Side-chain replacements in a minibinder for a peptidyl-prolyl isomerase

The starting design was a helical minibinder of 94 residues, set against a eukaryotic peptidyl-prolyl cis-trans isomerase mainly through its fifth helix and the loop that follows. All structures and effects on binding described here are computational predictions, not measurements.

Target sequence: MSEVRASHLLVKHQGSRRPASWRDPEGAVITKRSKAAALDELEAYREQIESGAVTFADLAAKVSDCSSAKHGGDLGFFGPGKMQKAFEDGAFALQVGEMSGVIDSDSGVHIILRTA

Starting binder sequence: MIEVAKMMVKAFMNGKSFADLLKDPDFVKELEKMEEKDAEELIKKMMRIFELAKKSEENMEKLKQFLDQLEVMEGDEQVESMVNFLLKEFLKNQ

Folding the sequences together gives this model.
Amino acid sequence: MSEVRASHLLVKHQGSRRPASWRDPEGAVITKRSKAAALDELEAYREQIESGAVTFADLAAKVSDCSSAKHGGDLGFFGPGKMQKAFEDGAFALQVGEMSGVIDSDSGVHIILRTA
Amino acid sequence: MIEVAKMMVKAFMNGKSFADLLKDPDFVKELEKMEEKDAEELIKKMMRIFELAKKSEENMEKLKQFLDQLEVMEGDEQVESMVNFLLKEFLKNQ
């Protein structure tokens, strides 16, 4: 396959390559959030989605540190060689409809949902 | 190059001019990390992309997707490749 479509939910932390987001434009929270705390947050979000308490899209819209939050985390289609390797490998390993485990990239920590 | 492209797209989406963006010390710092030739070329391409995006809803949507994808792109080579691709595509749709 040459492309996938995926959504992600990103939690940034003090080590993220850009430690600010639409939710935290000055980085007041992100620059004080350890990676361990970000992983704890992400795992809690993952459990909420897996339990059916919220949808991936609804949760990403509320808490994701990526601008794609406005579209439920949707990044659209992308092919190989474009994204950070950890993110690419995570997304391409999924079946359509499958949610990943924790993905660790220079941007922060993610969960990925493959949608096509 | 990632941060410069990201800051430029964000400024464009918020209706800010390039002149206003040059007043932002964080933008200037990121711009100064780039070789002058590369920075000039990126700026020229991005400004042309923005003008063409104003003319087409399809082009504007592709630019918005580019902004979101910049968050997870590998590095400068991937950004440059996507900028060249967008410019080529937007010129064809003119």

At the end of helix 5, binder E71 formed a salt bridge with target K12, while binder V72 lay against the hydrophobic target residues M83 and F87. Binder Q69 hydrogen-bonded to the target backbone at L75 and F77, and the binder's own backbone bonded to target R17, K82, Q84 and S107. To one side, helix 1 brought binder E3, K6 and K10 near target R18.

Round 1 tested D68Q, and the variant ranked lower than the start, which served as the first reference. The aspartate in helix 5 had hydrogen-bonded to target S67 and rested on target S68. Glutamine kept these contacts and added a bond to the backbone of target S68, so the contacts do not explain the decline.

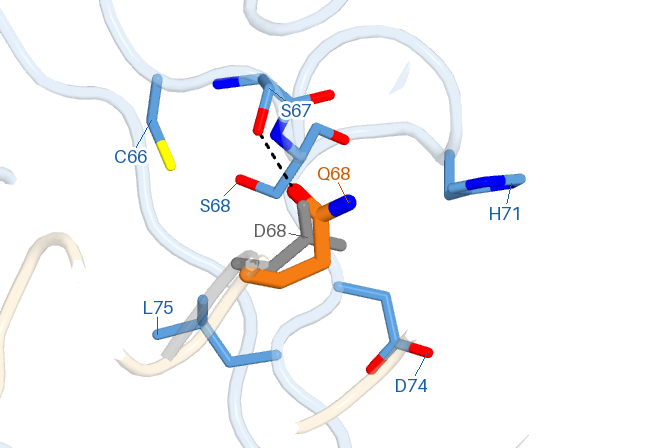
D68Q beside target S67 and S68, with the old side chain in gray, the new one in orange and target residues in blue. Each close-up shows one of several predicted models, with close polar atoms joined by dashes; the text counts only contacts that most of the models share.

In round 2, K6R sent computed binding sharply up and became the reference. The lysine in helix 1 had sat near the like charges of target K12 and R18. Arginine was no longer close to the first and lay against the second, perhaps because flat guanidinium groups can stack despite their charge. Target R18 also changed salt-bridge partners, from binder E3 to binder E71, which may have secured the center of the interface.

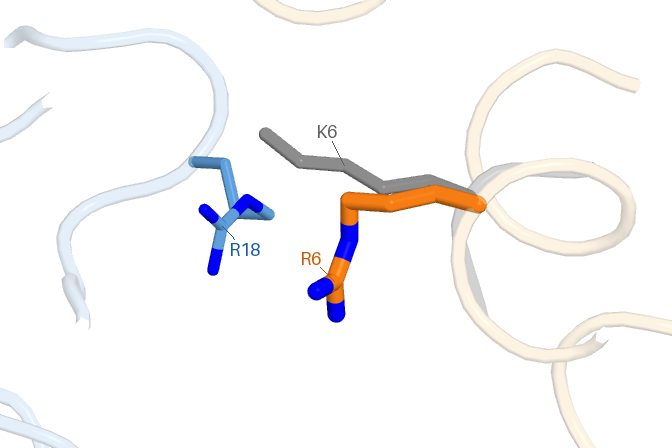
K6R beside target R18.

Round 3 combined I2M+E3V+L67P and ranked far lower. Methionine made fuller contact with target R17, valine lost the glutamate's faint contact with target R18, and proline grazed target S67 as leucine had. These small shifts hardly account for the result. A likelier cause is strain in helix 5, since proline lacks the amide hydrogen that a helix needs, but that replacement was not tested alone.

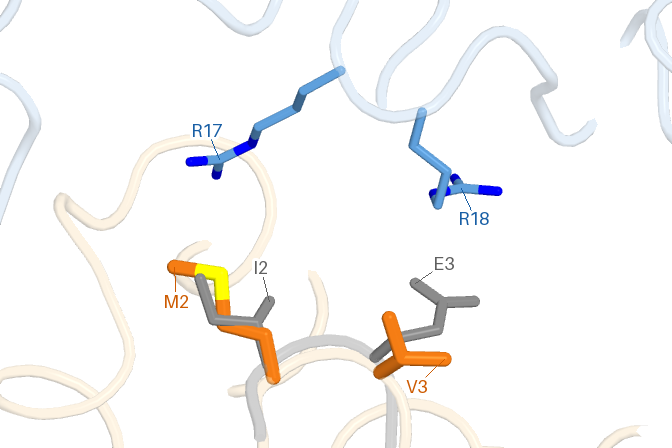
I2M and E3V with target R17 and R18.

With L67H+M73D+Q78E in round 4, computed binding fell steeply. In the reference, binder L67 had brushed target S67, the backbone of loop residue M73 had bonded to target R17, and Q78 in binder helix 6 had leaned on target K82. The variant could not be placed reliably, so it is unclear why it fared badly when the new acids might have suited those basic neighbors.

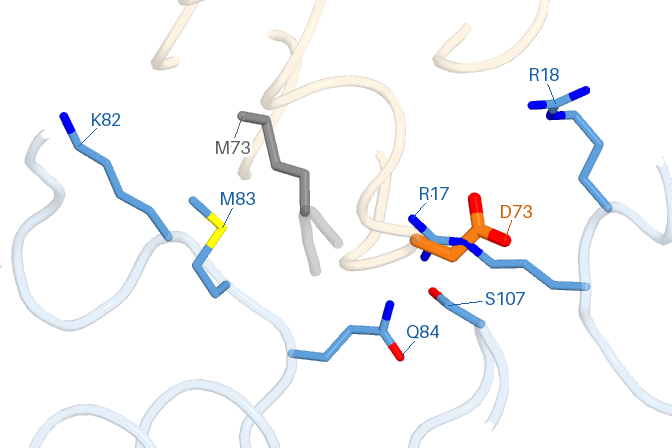
M73D laid onto the earlier design's pose, near target R17, K82 and Q84.

Round 5 introduced K64M+L67Y, which ranked higher, and both replacements were carried forward. Tyrosine settled against target S67, which leucine had only skimmed, while binder position 64 had no lasting target contact before or after. The broad aromatic ring offers a plausible explanation, although methionine may have contributed by favoring the helix or removing a charge.

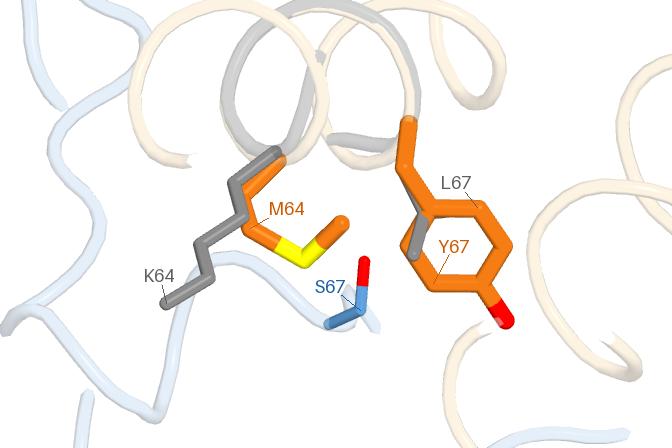
L67Y and K64M with target S67.

Computed binding went up in round 6 with D68G+M73I+M82A, and this variant became the reference. Glycine gave up the hydrogen bond to target S67 and made only light contact. Isoleucine kept the loop's backbone bond to target R17 and added packing against target K82, which binder position 82 still only grazed. Elsewhere, binder Q65 gained a hydrogen bond to target D74, and binder Q69 gained one to target K82. Removing the aspartate may have let helix 5 seat better, but the credit belongs to the set.

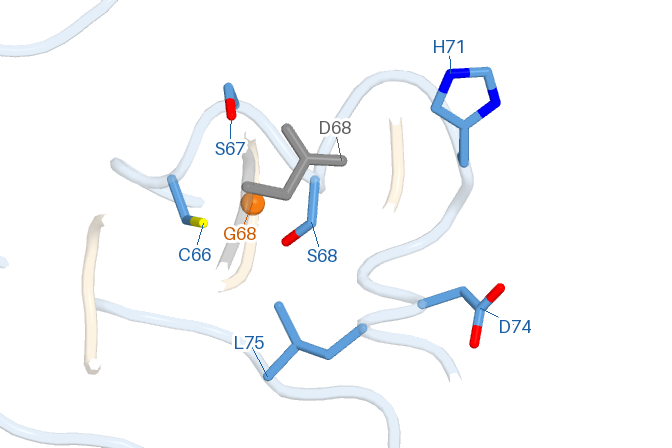
D68G among target C66, S67, S68 and L75.

The variant of round 7, M64I+Q69K+V72A, ranked far below the reference. Binder M64 by now rested on target H71, and isoleucine did likewise. Lysine kept the bond to the backbone of target F77 but lost those to target L75 and K82. Alanine still touched target F87 but no longer reached target M83. Binder E71 and I73 also lost contacts, which suggests a general loosening around the end of the helix.

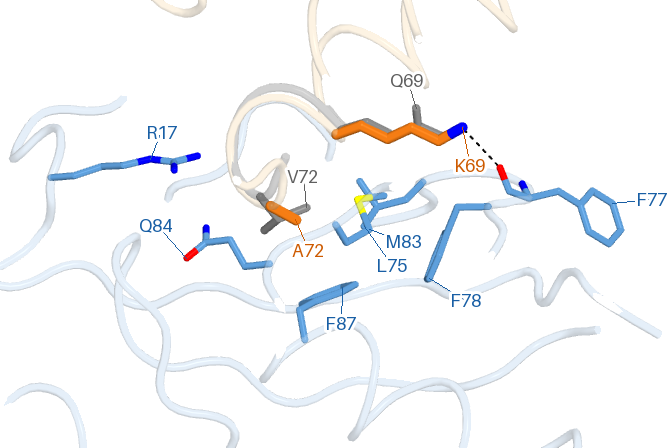
V72A and Q69K with target L75, F77, M83 and F87.

Round 8 tried R6E+Q65F+Y67T, and computed binding went down. Glutamate formed a salt bridge with target R18, which would ordinarily look favorable. In helix 5, however, phenylalanine lay over target D74, L75 and G76 without the glutamine's hydrogen bond, and threonine scarcely reached target S67. Those losses may have outweighed the new charge pair, or glutamate may itself have been a poorer fit than arginine.

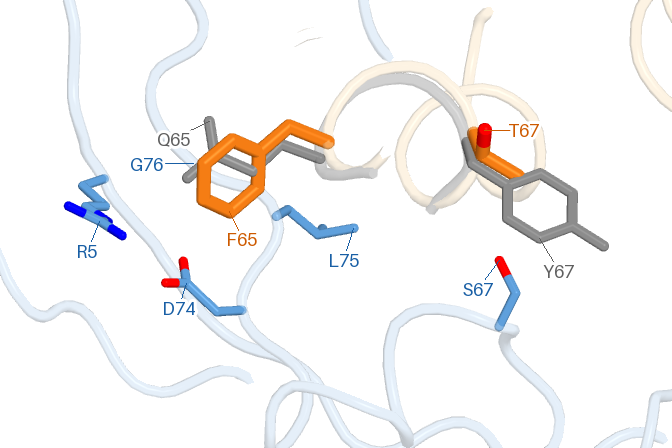
Q65F and Y67T with target S67, D74, L75 and G76.

In round 9, Y67R+E71R+Q78M ranked much lower, and no dependable pose emerged. Binder E71 had fitted against target L10 and C66 while pairing with target K12 and R18, so an arginine there would be expected to meet repulsion. The packing of binder Y67 on target S67 and of binder Q78 on target K82 was also at stake, which leaves the charge reversal a likely but unproven cause.

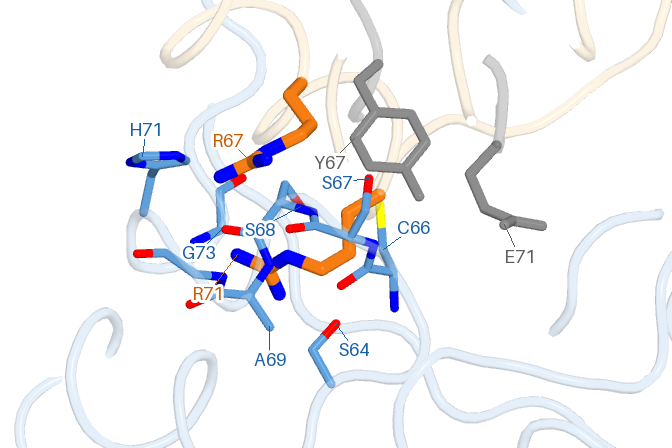
E71R and Y67R laid onto the earlier design's pose, near target C66, S67 and S68.

V72A+Q78E lowered computed binding in round 10. Alanine preserved the backbone bonds to target Q84 and the contact with target F87, but again fell short of target M83. Glutamate lay against target K82 as glutamine had, without forming a salt bridge. The loss of hydrophobic packing with the smaller side chain is the most evident explanation.

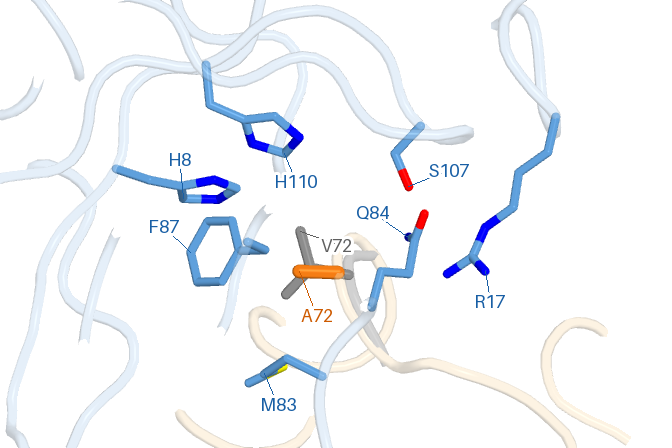
V72A with target M83, Q84 and F87.

Round 11 paired Y67K+E71S and brought a large drop in computed binding. The position of this variant on the target was uncertain, so only the old contacts offer guidance. Serine is short and neutral and could not reproduce the glutamate's salt bridges to target K12 and R18, while lysine removed the ring that had covered target S67. Read with round 9, this suggests that merely losing the negative charge may be costly, although both rounds also replaced the tyrosine.

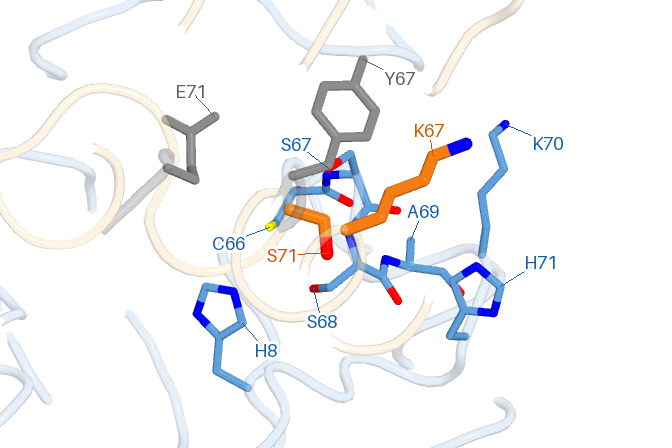
E71S and Y67K laid onto the earlier design's pose, near target H8, C66 and S67.

The replacements of round 12, V72P+A82E, ranked far lower and left no trustworthy model of the complex. Binder V72 had both packed against target M83 and F87 and bonded backbone to backbone with target Q84. Proline could disturb that geometry at the end of helix 5. The glutamate in helix 6 replaced an alanine that had hardly met target K82, and its share is unknown.

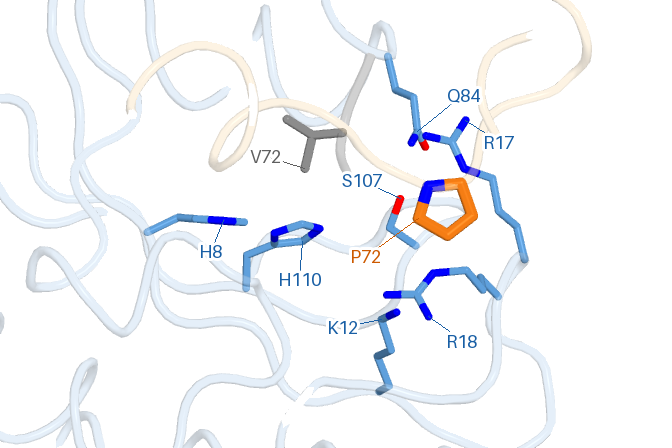
V72P laid onto the earlier design's pose, near target R17, Q84 and S107.

Round 13 made the single replacement E74L, and computed binding stayed about level, so the reference was retained. Leucine kept the loop's backbone bond to target K82 and its contact with target Q84, and also touched target M83. This position appears to work mainly through its backbone, since an acidic and a hydrophobic side chain served about equally.

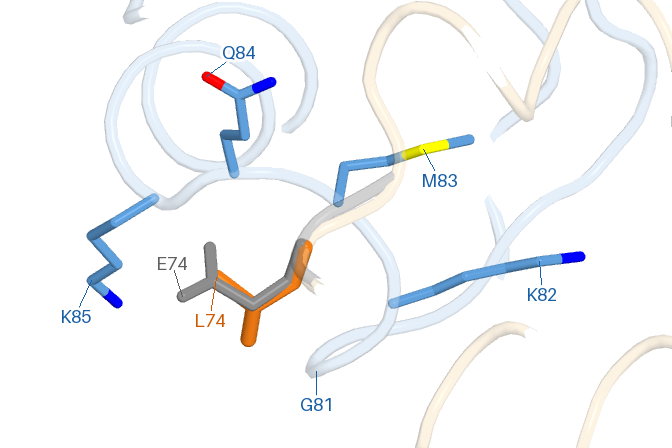
E74L beside target K82, M83 and Q84.

In round 14, R6K+Q69K ranked lower. Back at binder position 6, lysine made no steady target contact, and target R18 paired again with binder E3. At binder position 69, lysine lost the hydrogen bonds to target L75 and K82, as in round 7. A glutamine amide can both donate and accept hydrogen bonds, whereas the lysine amine only donates and here brought a positive charge near target K82. Either replacement could have contributed.

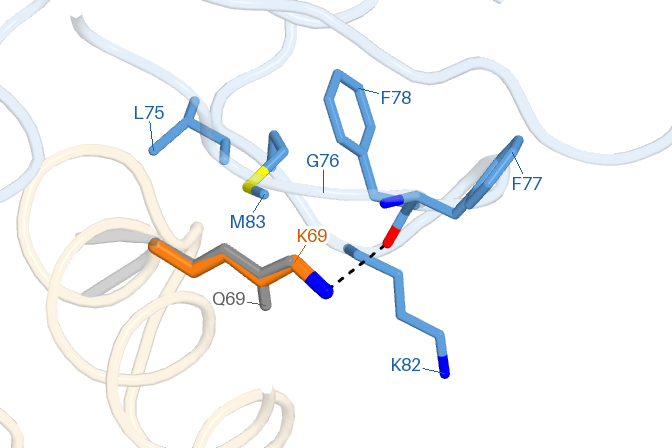
Q69K with target L75, F77, K82 and M83.

Computed binding declined with R6Q+Q65N+V72L in round 15. Glutamine hydrogen-bonded to target R18, but binder E71 lost its salt bridge to that residue. The shorter asparagine no longer reached target D74 or G76. Leucine kept contact with target F87 but met target H8 and L75 in place of M83, so its extra bulk did not simply extend the valine's packing.

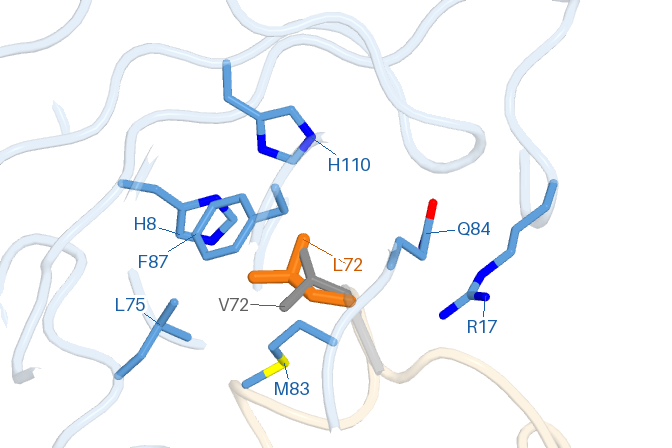
V72L among target H8, L75, M83 and F87.

Round 16 tested Q69W alone, and it ranked below the reference. Tryptophan added packing against target F78 and kept the bond to the backbone of target L75, but lost those to target F77 and K82. Binder Q65 also lost its bond to target D74, and binder I73 its contact with target K82. The larger surface apparently did not make up for the polar network it displaced.

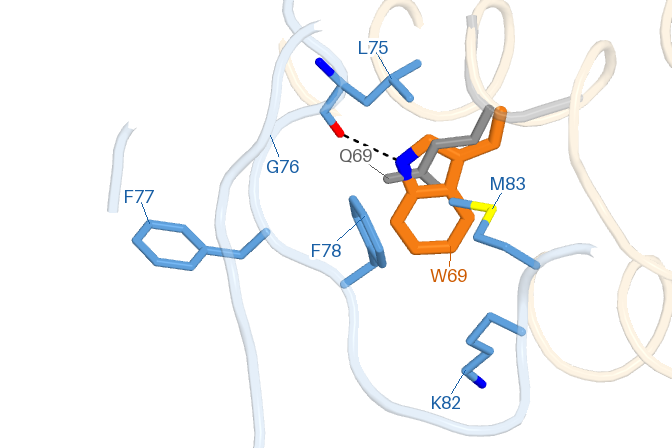
Q69W with target L75, F77, F78 and M83.

Round 17 brought together R6E+L70P+E74I, and computed binding dropped a long way, with no reliable placement on the target. In the reference, binder R6 had rested on target R18, and the backbones of binder L70 and E74 had bonded to target R17 and K82, respectively. R6E had been compatible with a defined pose in round 8, and binder position 74 had tolerated leucine, so suspicion falls mostly on the proline in helix 5.

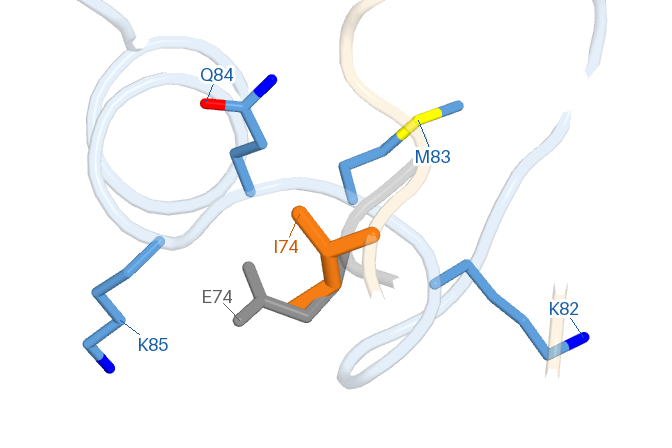
E74I beside target K82, M83, Q84 and K85.

The best design overall was that of round 6, carrying K6R+K64M+L67Y+D68G+M73I+M82A. It ranked far higher than the start, and its interface was predicted with confidence.

Final binder sequence: MIEVARMMVKAFMNGKSFADLLKDPDFVKELEKMEEKDAEELIKKMMRIFELAKKSEENMEKLMQFYGQLEVIEGDEQVESAVNFLLKEFLKNQ

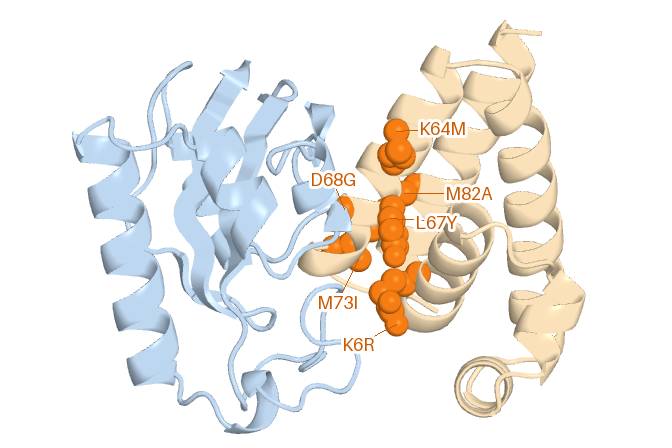
The final complex, with the target in pale blue, the binder in pale orange and the side chains that differ from the start as orange spheres.

The predictions favor a binder whose interface centers on positions 69 to 72. They point to glutamate at 71 for target K12 and R18, valine at 72 to span target M83 and F87, and glutamine at 69 to bond with target L75, F77 and K82. The case for binder positions 71 and 72 rests on combined replacements, whereas arginine at binder position 6, lying against target R18, gave a large gain on its own. Around this center, the favored binder had glutamine at 65 for target D74, tyrosine at 67 for target S67, methionine at 64 for target H71, glycine at 68 and isoleucine at 73 for target K82, while position 74 accepted glutamate or leucine.

The predictions argue against proline in helix 5, loss of the acid at binder position 71, a smaller or larger side chain at 72, and trading the hydrogen bonds at 65 and 69 for aromatic bulk.